Biochemist: How does a small protein grip a patch of greasy side chains while also satisfying the backbone groups and charged loops around it? That is the problem at this site on a bacterial ATP-grasp domain-containing protein.

The target sequence: MPLKIGILTTQDVEENRLLVEAAEKRGHQATLLYHTKCSLSICQNSPEIYYEGQPIGKEFDIIIPRVDKPHPEYALTVLRQFEAMHIFTSETARAISIARDKLLCAQRLLKENIPFPSTGFAYSKEDFHNIIKTVGGVPLIIKLVEGTEGVGVFLADDMKHAVNLLKTFKQLSTPLIAQKFIEESSGKDIRAFVCGGRVMAAIQRESEDNDFRANVSQGGIATVIKLTEEEEEICIKAARALKINVAGVDLIRSNQGPLIIEINASLNFARKYMEDAGIDAADIIVGFAVDKYKEGLKNAA

The starting binder, 68 residues long: SIEEIVEKIKKLLEKNNIEFDIKDVKEKKNFLRIKLKDGGYVFYFYKQKEVVYVDKKAKILELELEEQ

Structural biologist: All the structures and binding outcomes here come from computation, and none is measured. The binder lays its beta sheet against the target's strand around Phe154 and helix around Phe169.

Biochemist: Take isoleucine in place of the binder's Phe45, which rests on the target's Phe169, Leu172 and Thr174, and glutamate in place of Gln48, which touches target Leu172 and hydrogen-bonds to its backbone. True or false: this costs predicted binding.

Structural biologist: True, a great deal, and no reliable pose emerges. Isoleucine may cover less surface than the ring, and glutamate cannot donate a hydrogen bond as glutamine does. Either could be responsible.

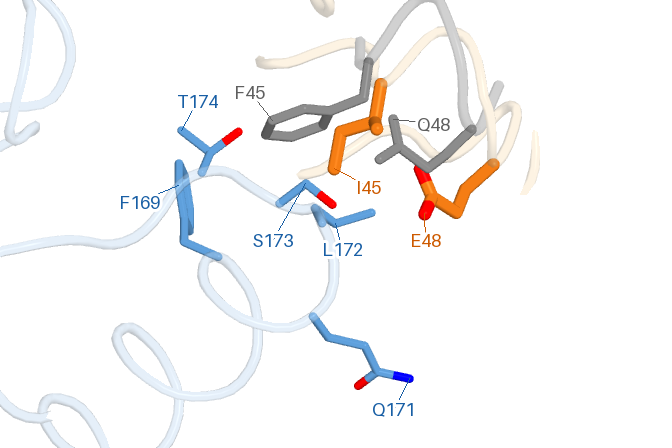
Isoleucine 45 and glutamate 48 laid onto the starting pose near target Phe169, Leu172 and Thr174, with old side chains gray, new ones orange and target residues blue. These views use one predicted model apiece and draw its polar contacts as dashes; the text goes by what most predictions agree on, which may be fewer bonds.

Biochemist: Is methionine in place of Phe45, with aspartate in place of Glu50, likely to hurt? Both binder residues lean on the target's Leu172.

Structural biologist: Yes, the prediction is far worse, with no dependable placement. Flexible methionine may be a poor substitute for a flat ring, and aspartate has less reach than glutamate.

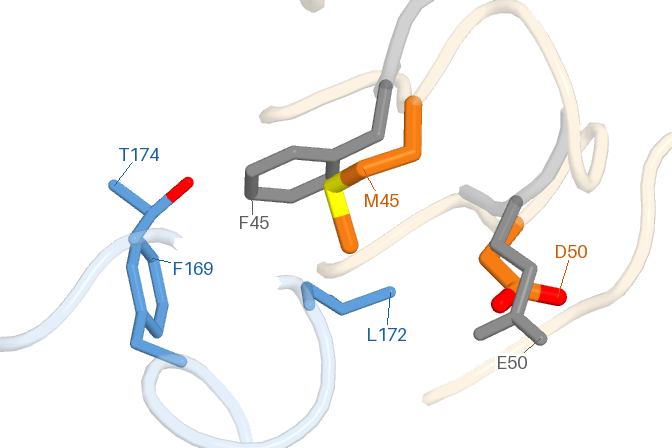
Methionine 45 and aspartate 50 laid onto the starting pose beside target Phe169, Leu172 and Thr174.

Biochemist: Good or bad for predicted binding: valine in place of Phe43, with leucine in place of Gln48? The binder's Phe43 meets the target's Phe154 and Phe169.

Structural biologist: Very bad, and the pose is uncertain. Valine probably leaves a gap in that aromatic cluster, while leucine gives up the hydrogen bond. The trial cannot separate them.

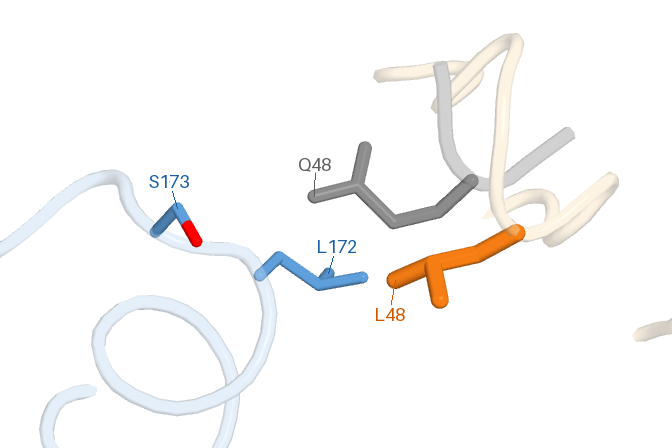
Leucine 48 laid onto the starting pose beside target Leu172 and Ser173.

Biochemist: True or false: tyrosine in place of Gln48, the loop residue against the target's Leu172, weakens predicted binding.

Structural biologist: False; it improves, and this becomes the current lead. Tyr48 lies against the target's Leu172 and Ser173 and hydrogen-bonds to Ser173, so it plausibly offers both a broad surface and a polar partner. Elsewhere, binder Arg33 gains hydrogen bonds to the backbone of target Gly150 and Val151, while binder Lys35 loses one to target Gln218.

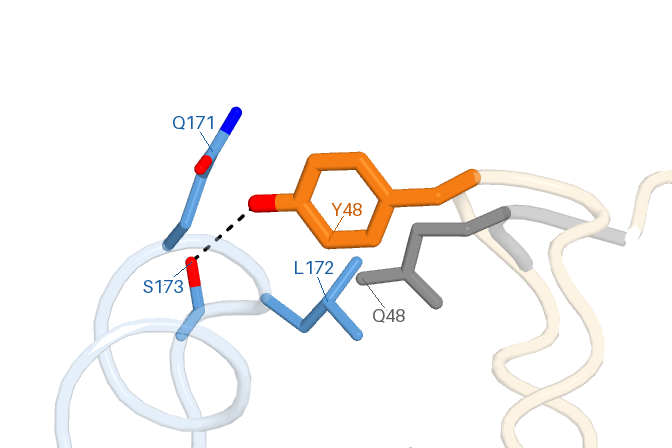
Tyrosine in place of Gln48, with target Gln171, Leu172 and Ser173.

Biochemist: Would leucine in place of Lys26 and alanine in place of Phe31 be expected to hurt? In the current lead, Lys26 on the first strand sits near the target's like-charged Lys69, and Phe31 on the second touches the target's Thr174.

Structural biologist: Yes, severely, leaving no convincing pose. Removing a repulsion ought to help, so I suspect the lost ring, but neither edit appears alone.

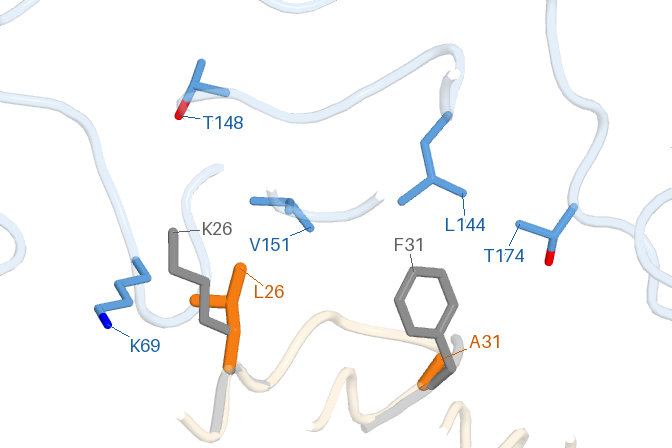
Leucine 26 and alanine 31 laid onto the current lead's pose, with target Lys69, Val151 and Thr174.

Biochemist: Good or bad: leucine in place of Phe45, with serine in place of Val52? Those binder residues cover the target's helix around Phe169 and Thr168, respectively.

Structural biologist: Bad by a wide predicted margin, with no trustworthy pose. Serine removes nonpolar surface and suits a strand less than valine. Isoleucine, methionine and leucine all fare poorly at 45, suggesting that the ring matters, although each comes with another edit.

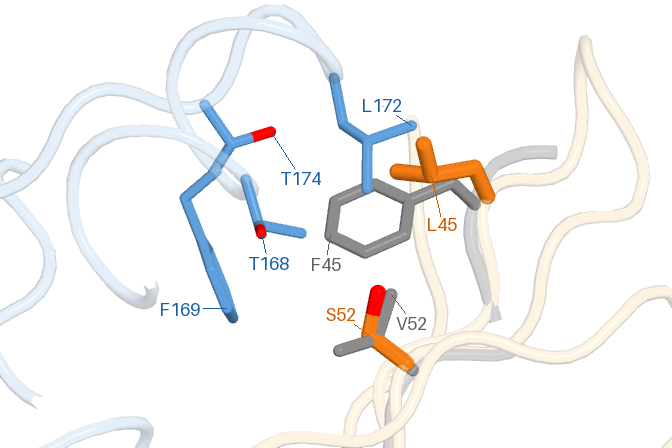
Leucine 45 and serine 52 laid onto the current lead's pose near target Thr168, Phe169 and Leu172.

Biochemist: True or false: arginine in place of Asp24, a first-strand binder residue with no consistent target contact, costs predicted binding.

Structural biologist: True. Arg24 only grazes the target's Ser217 and Gln218. Binder Tyr41 loses its hydrogen bond to the backbone of target Val153, and binder Val54 loses touch with target Phe169. Extra positive charge may be unwelcome near the target's Lys69, but the contacts don't establish that.

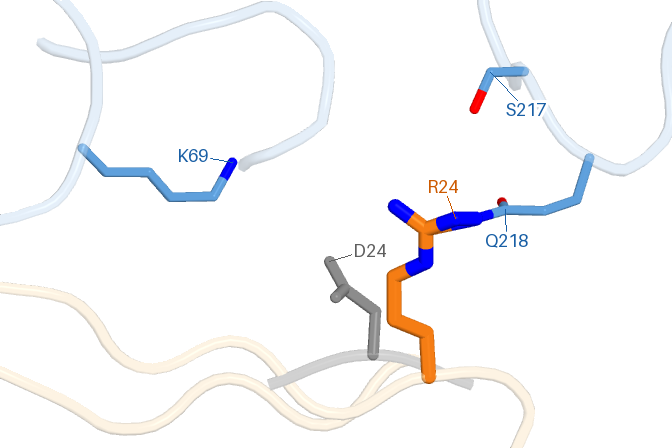
Arginine in place of Asp24, with target Lys69, Ser217 and Gln218.

Biochemist: Are glutamine in place of Lys35 and glycine in place of Tyr41 likely to hurt? Lys35 is near the target's positive Arg213. Tyr41 rests on the target's Gly152 and Phe154, and hydrogen-bonds to Arg213 and the Val153 backbone.

Structural biologist: Yes, the prediction falls sharply and the placement is unreliable. Glycine removes the whole side chain and may loosen the binder's third strand, which could outweigh any relief of charge repulsion.

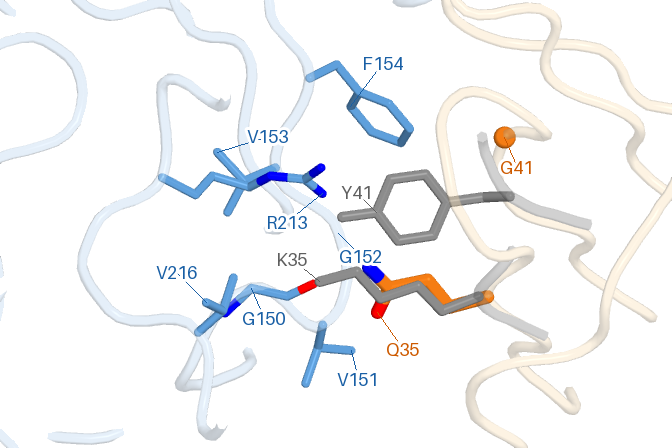
Glycine 41 and glutamine 35 laid onto the current lead's pose near target Gly152, Val153, Phe154 and Arg213.

Biochemist: Good or bad: tyrosine in place of Phe43, the binder's ring against target Phe154 and Phe169?

Structural biologist: Very bad in the prediction, with no credible pose. Only a hydroxyl is added, so I infer that this snug, nonpolar spot lacks room or a hydrogen-bond partner for it. With the valine result, that suggests a need for both the right size and nonpolar character.

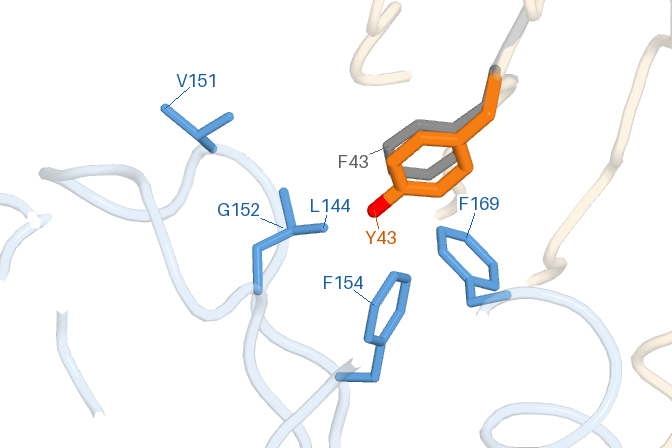
Tyrosine 43 laid onto the current lead's pose among target Leu144, Gly152, Phe154 and Phe169.

Biochemist: True or false: glutamate in place of Tyr48, which touches the target's Leu172 and bonds to its Ser173, lowers predicted binding.

Structural biologist: True. Glu48 still touches Leu172 but loses Ser173, and a few contacts elsewhere lapse. Tyrosine's ring and hydroxyl probably fit this edge better than glutamate or glutamine. A pose survives, which casts more suspicion on isoleucine 45 in the earlier pairing, though the backgrounds differ.

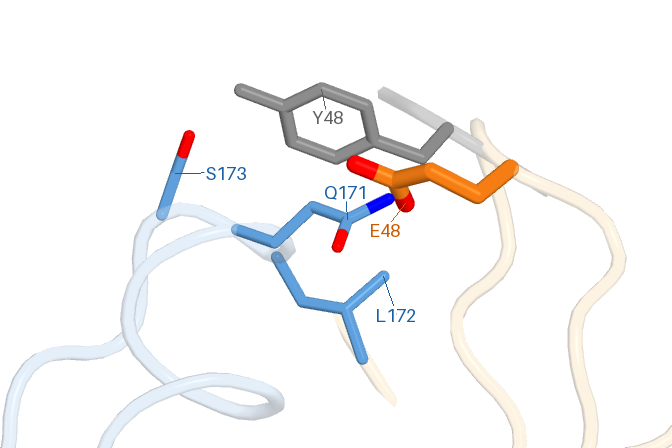
Glutamate in place of Tyr48, with target Gln171, Leu172 and Ser173.

Biochemist: Is tyrosine in place of Glu50, on the binder's fourth strand against target Leu172, likely to hurt?

Structural biologist: Yes, it is predicted to be worse. Tyr50 touches the same leucine and finds no new partner. Binder Glu62 gains a hydrogen bond to target Thr168, but Arg33 and Tyr41 each lose one to the target's backbone. The extra bulk may shift the sheet.

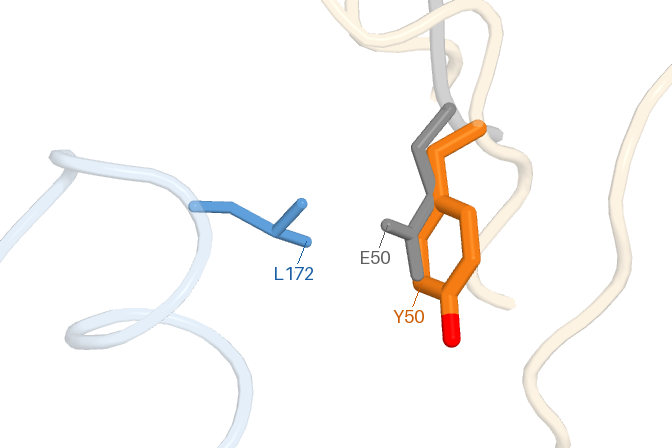
Tyrosine in place of Glu50, beside target Leu172.

Biochemist: Good or bad: tyrosine in place of Glu27, a first-strand binder residue that makes no regular contact with the target?

Structural biologist: Bad for predicted binding. Tyr27 makes none either. The Glu62 bond appears again, while binder Tyr41 loses its contacts with target Gly152 and Val153. The contacts don't explain how this edit causes that.

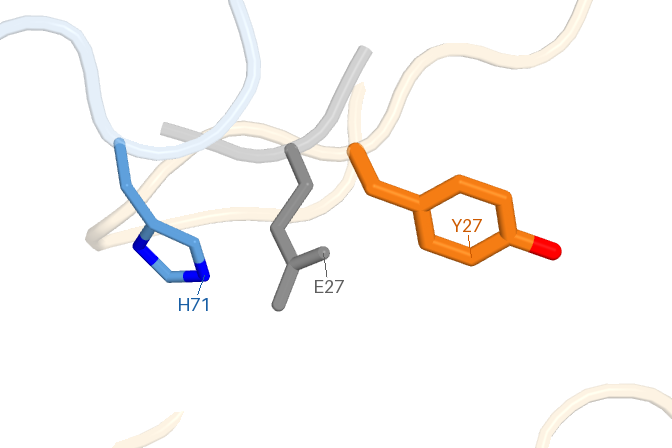
Tyrosine in place of Glu27, with target His71.

Biochemist: True or false: glutamine in place of Tyr41, with valine in place of Ile60, costs predicted binding. Tyr41 spans the target's Gly152 to Phe154 and reaches Arg213; Ile60, on the fifth strand, touches the target's Asn164, Leu165 and Thr168.

Structural biologist: False; it gains, and both edits enter the current lead. Gln41 hydrogen-bonds to the backbone of Gly152 and Val153, and Val60 keeps Leu165 and Thr168. Binder Lys26 forms a salt bridge with target Glu149 and binder Phe43 reaches Gly152, though Arg33 loses its backbone bonds. An amide can both donate and accept hydrogen bonds, so it may suit exposed backbone in a way glycine cannot. Neither edit can take sole credit.

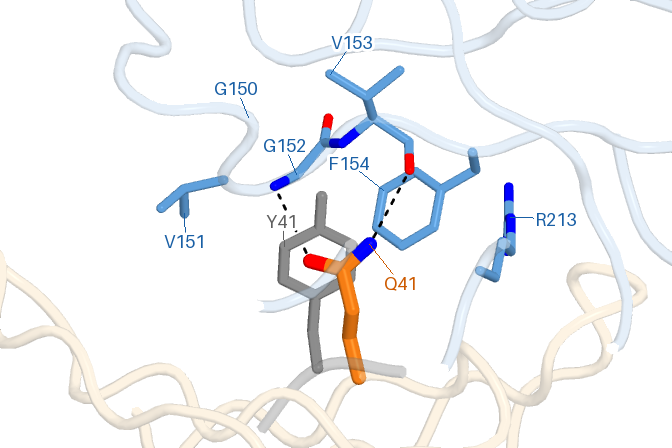
Glutamine in place of Tyr41, with target Gly152, Val153, Phe154 and Arg213.

Biochemist: Are aspartate in place of Lys29 and tyrosine in place of Arg33 likely to hurt? In the current lead, Lys29 sits in a loop without a lasting target contact, and Arg33, on the second strand, leans on target Val151.

Structural biologist: No, they are predicted to help, and both are kept. Asp29 touches the target's His71 and hydrogen-bonds to its backbone, while Tyr33 stays against Val151. Binder Gln41 now reaches target Phe154, and binder Val52 reaches Phe169. A carboxylate can accept a backbone hydrogen bond, and a ring suits valine's nonpolar surface, but their shares are unresolved.

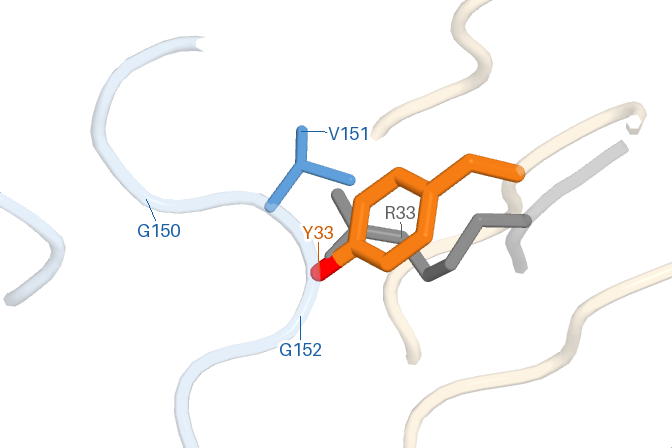
Tyrosine in place of Arg33, with target Gly150, Val151 and Gly152.

Biochemist: Which design comes out best overall?

Structural biologist: That one, carrying Asp29, Tyr33, Gln41, Tyr48 and Val60. Its predicted binding is far better than the starting binder's, and its interface is modelled with confidence.

Its sequence: SIEEIVEKIKKLLEKNNIEFDIKDVKEKDNFLYIKLKDGGQVFYFYKYKEVVYVDKKAKVLELELEEQ

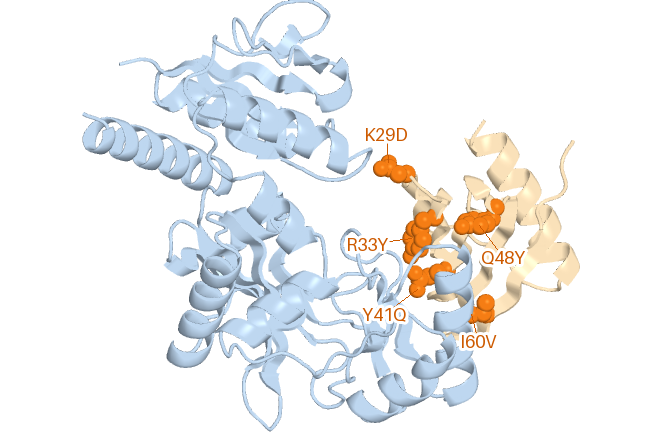
The whole final complex, with the target pale blue, the binder pale orange and side chains that differ from the start as orange spheres.

Biochemist: So what does this target want from a binder?

Structural biologist: The predictions favor a nonpolar center: binder Phe43 and Phe45 against the target's Phe154, Phe169 and Leu172, with valines at 52, 54 and 60 along its helix, and rings at 31 and 33 against its Val151. Around that, they favor well-placed hydrogen bonds: Tyr48 to the target's Ser173, Gln41 to its strand backbone and Asp29 to its His71 backbone.

They disfavor a hydroxyl on ring 43, glutamate at 48, arginine at 24 and tyrosine at 27 or 50. They also argue against giving up the rings at 31, 43 and 45, or putting glycine at 41 or serine at 52. Those warnings rest on paired edits, as does the support for Asp29, Tyr33, Gln41 and Val60, so they are less certain than the preferences for Phe43 over tyrosine and for Tyr48.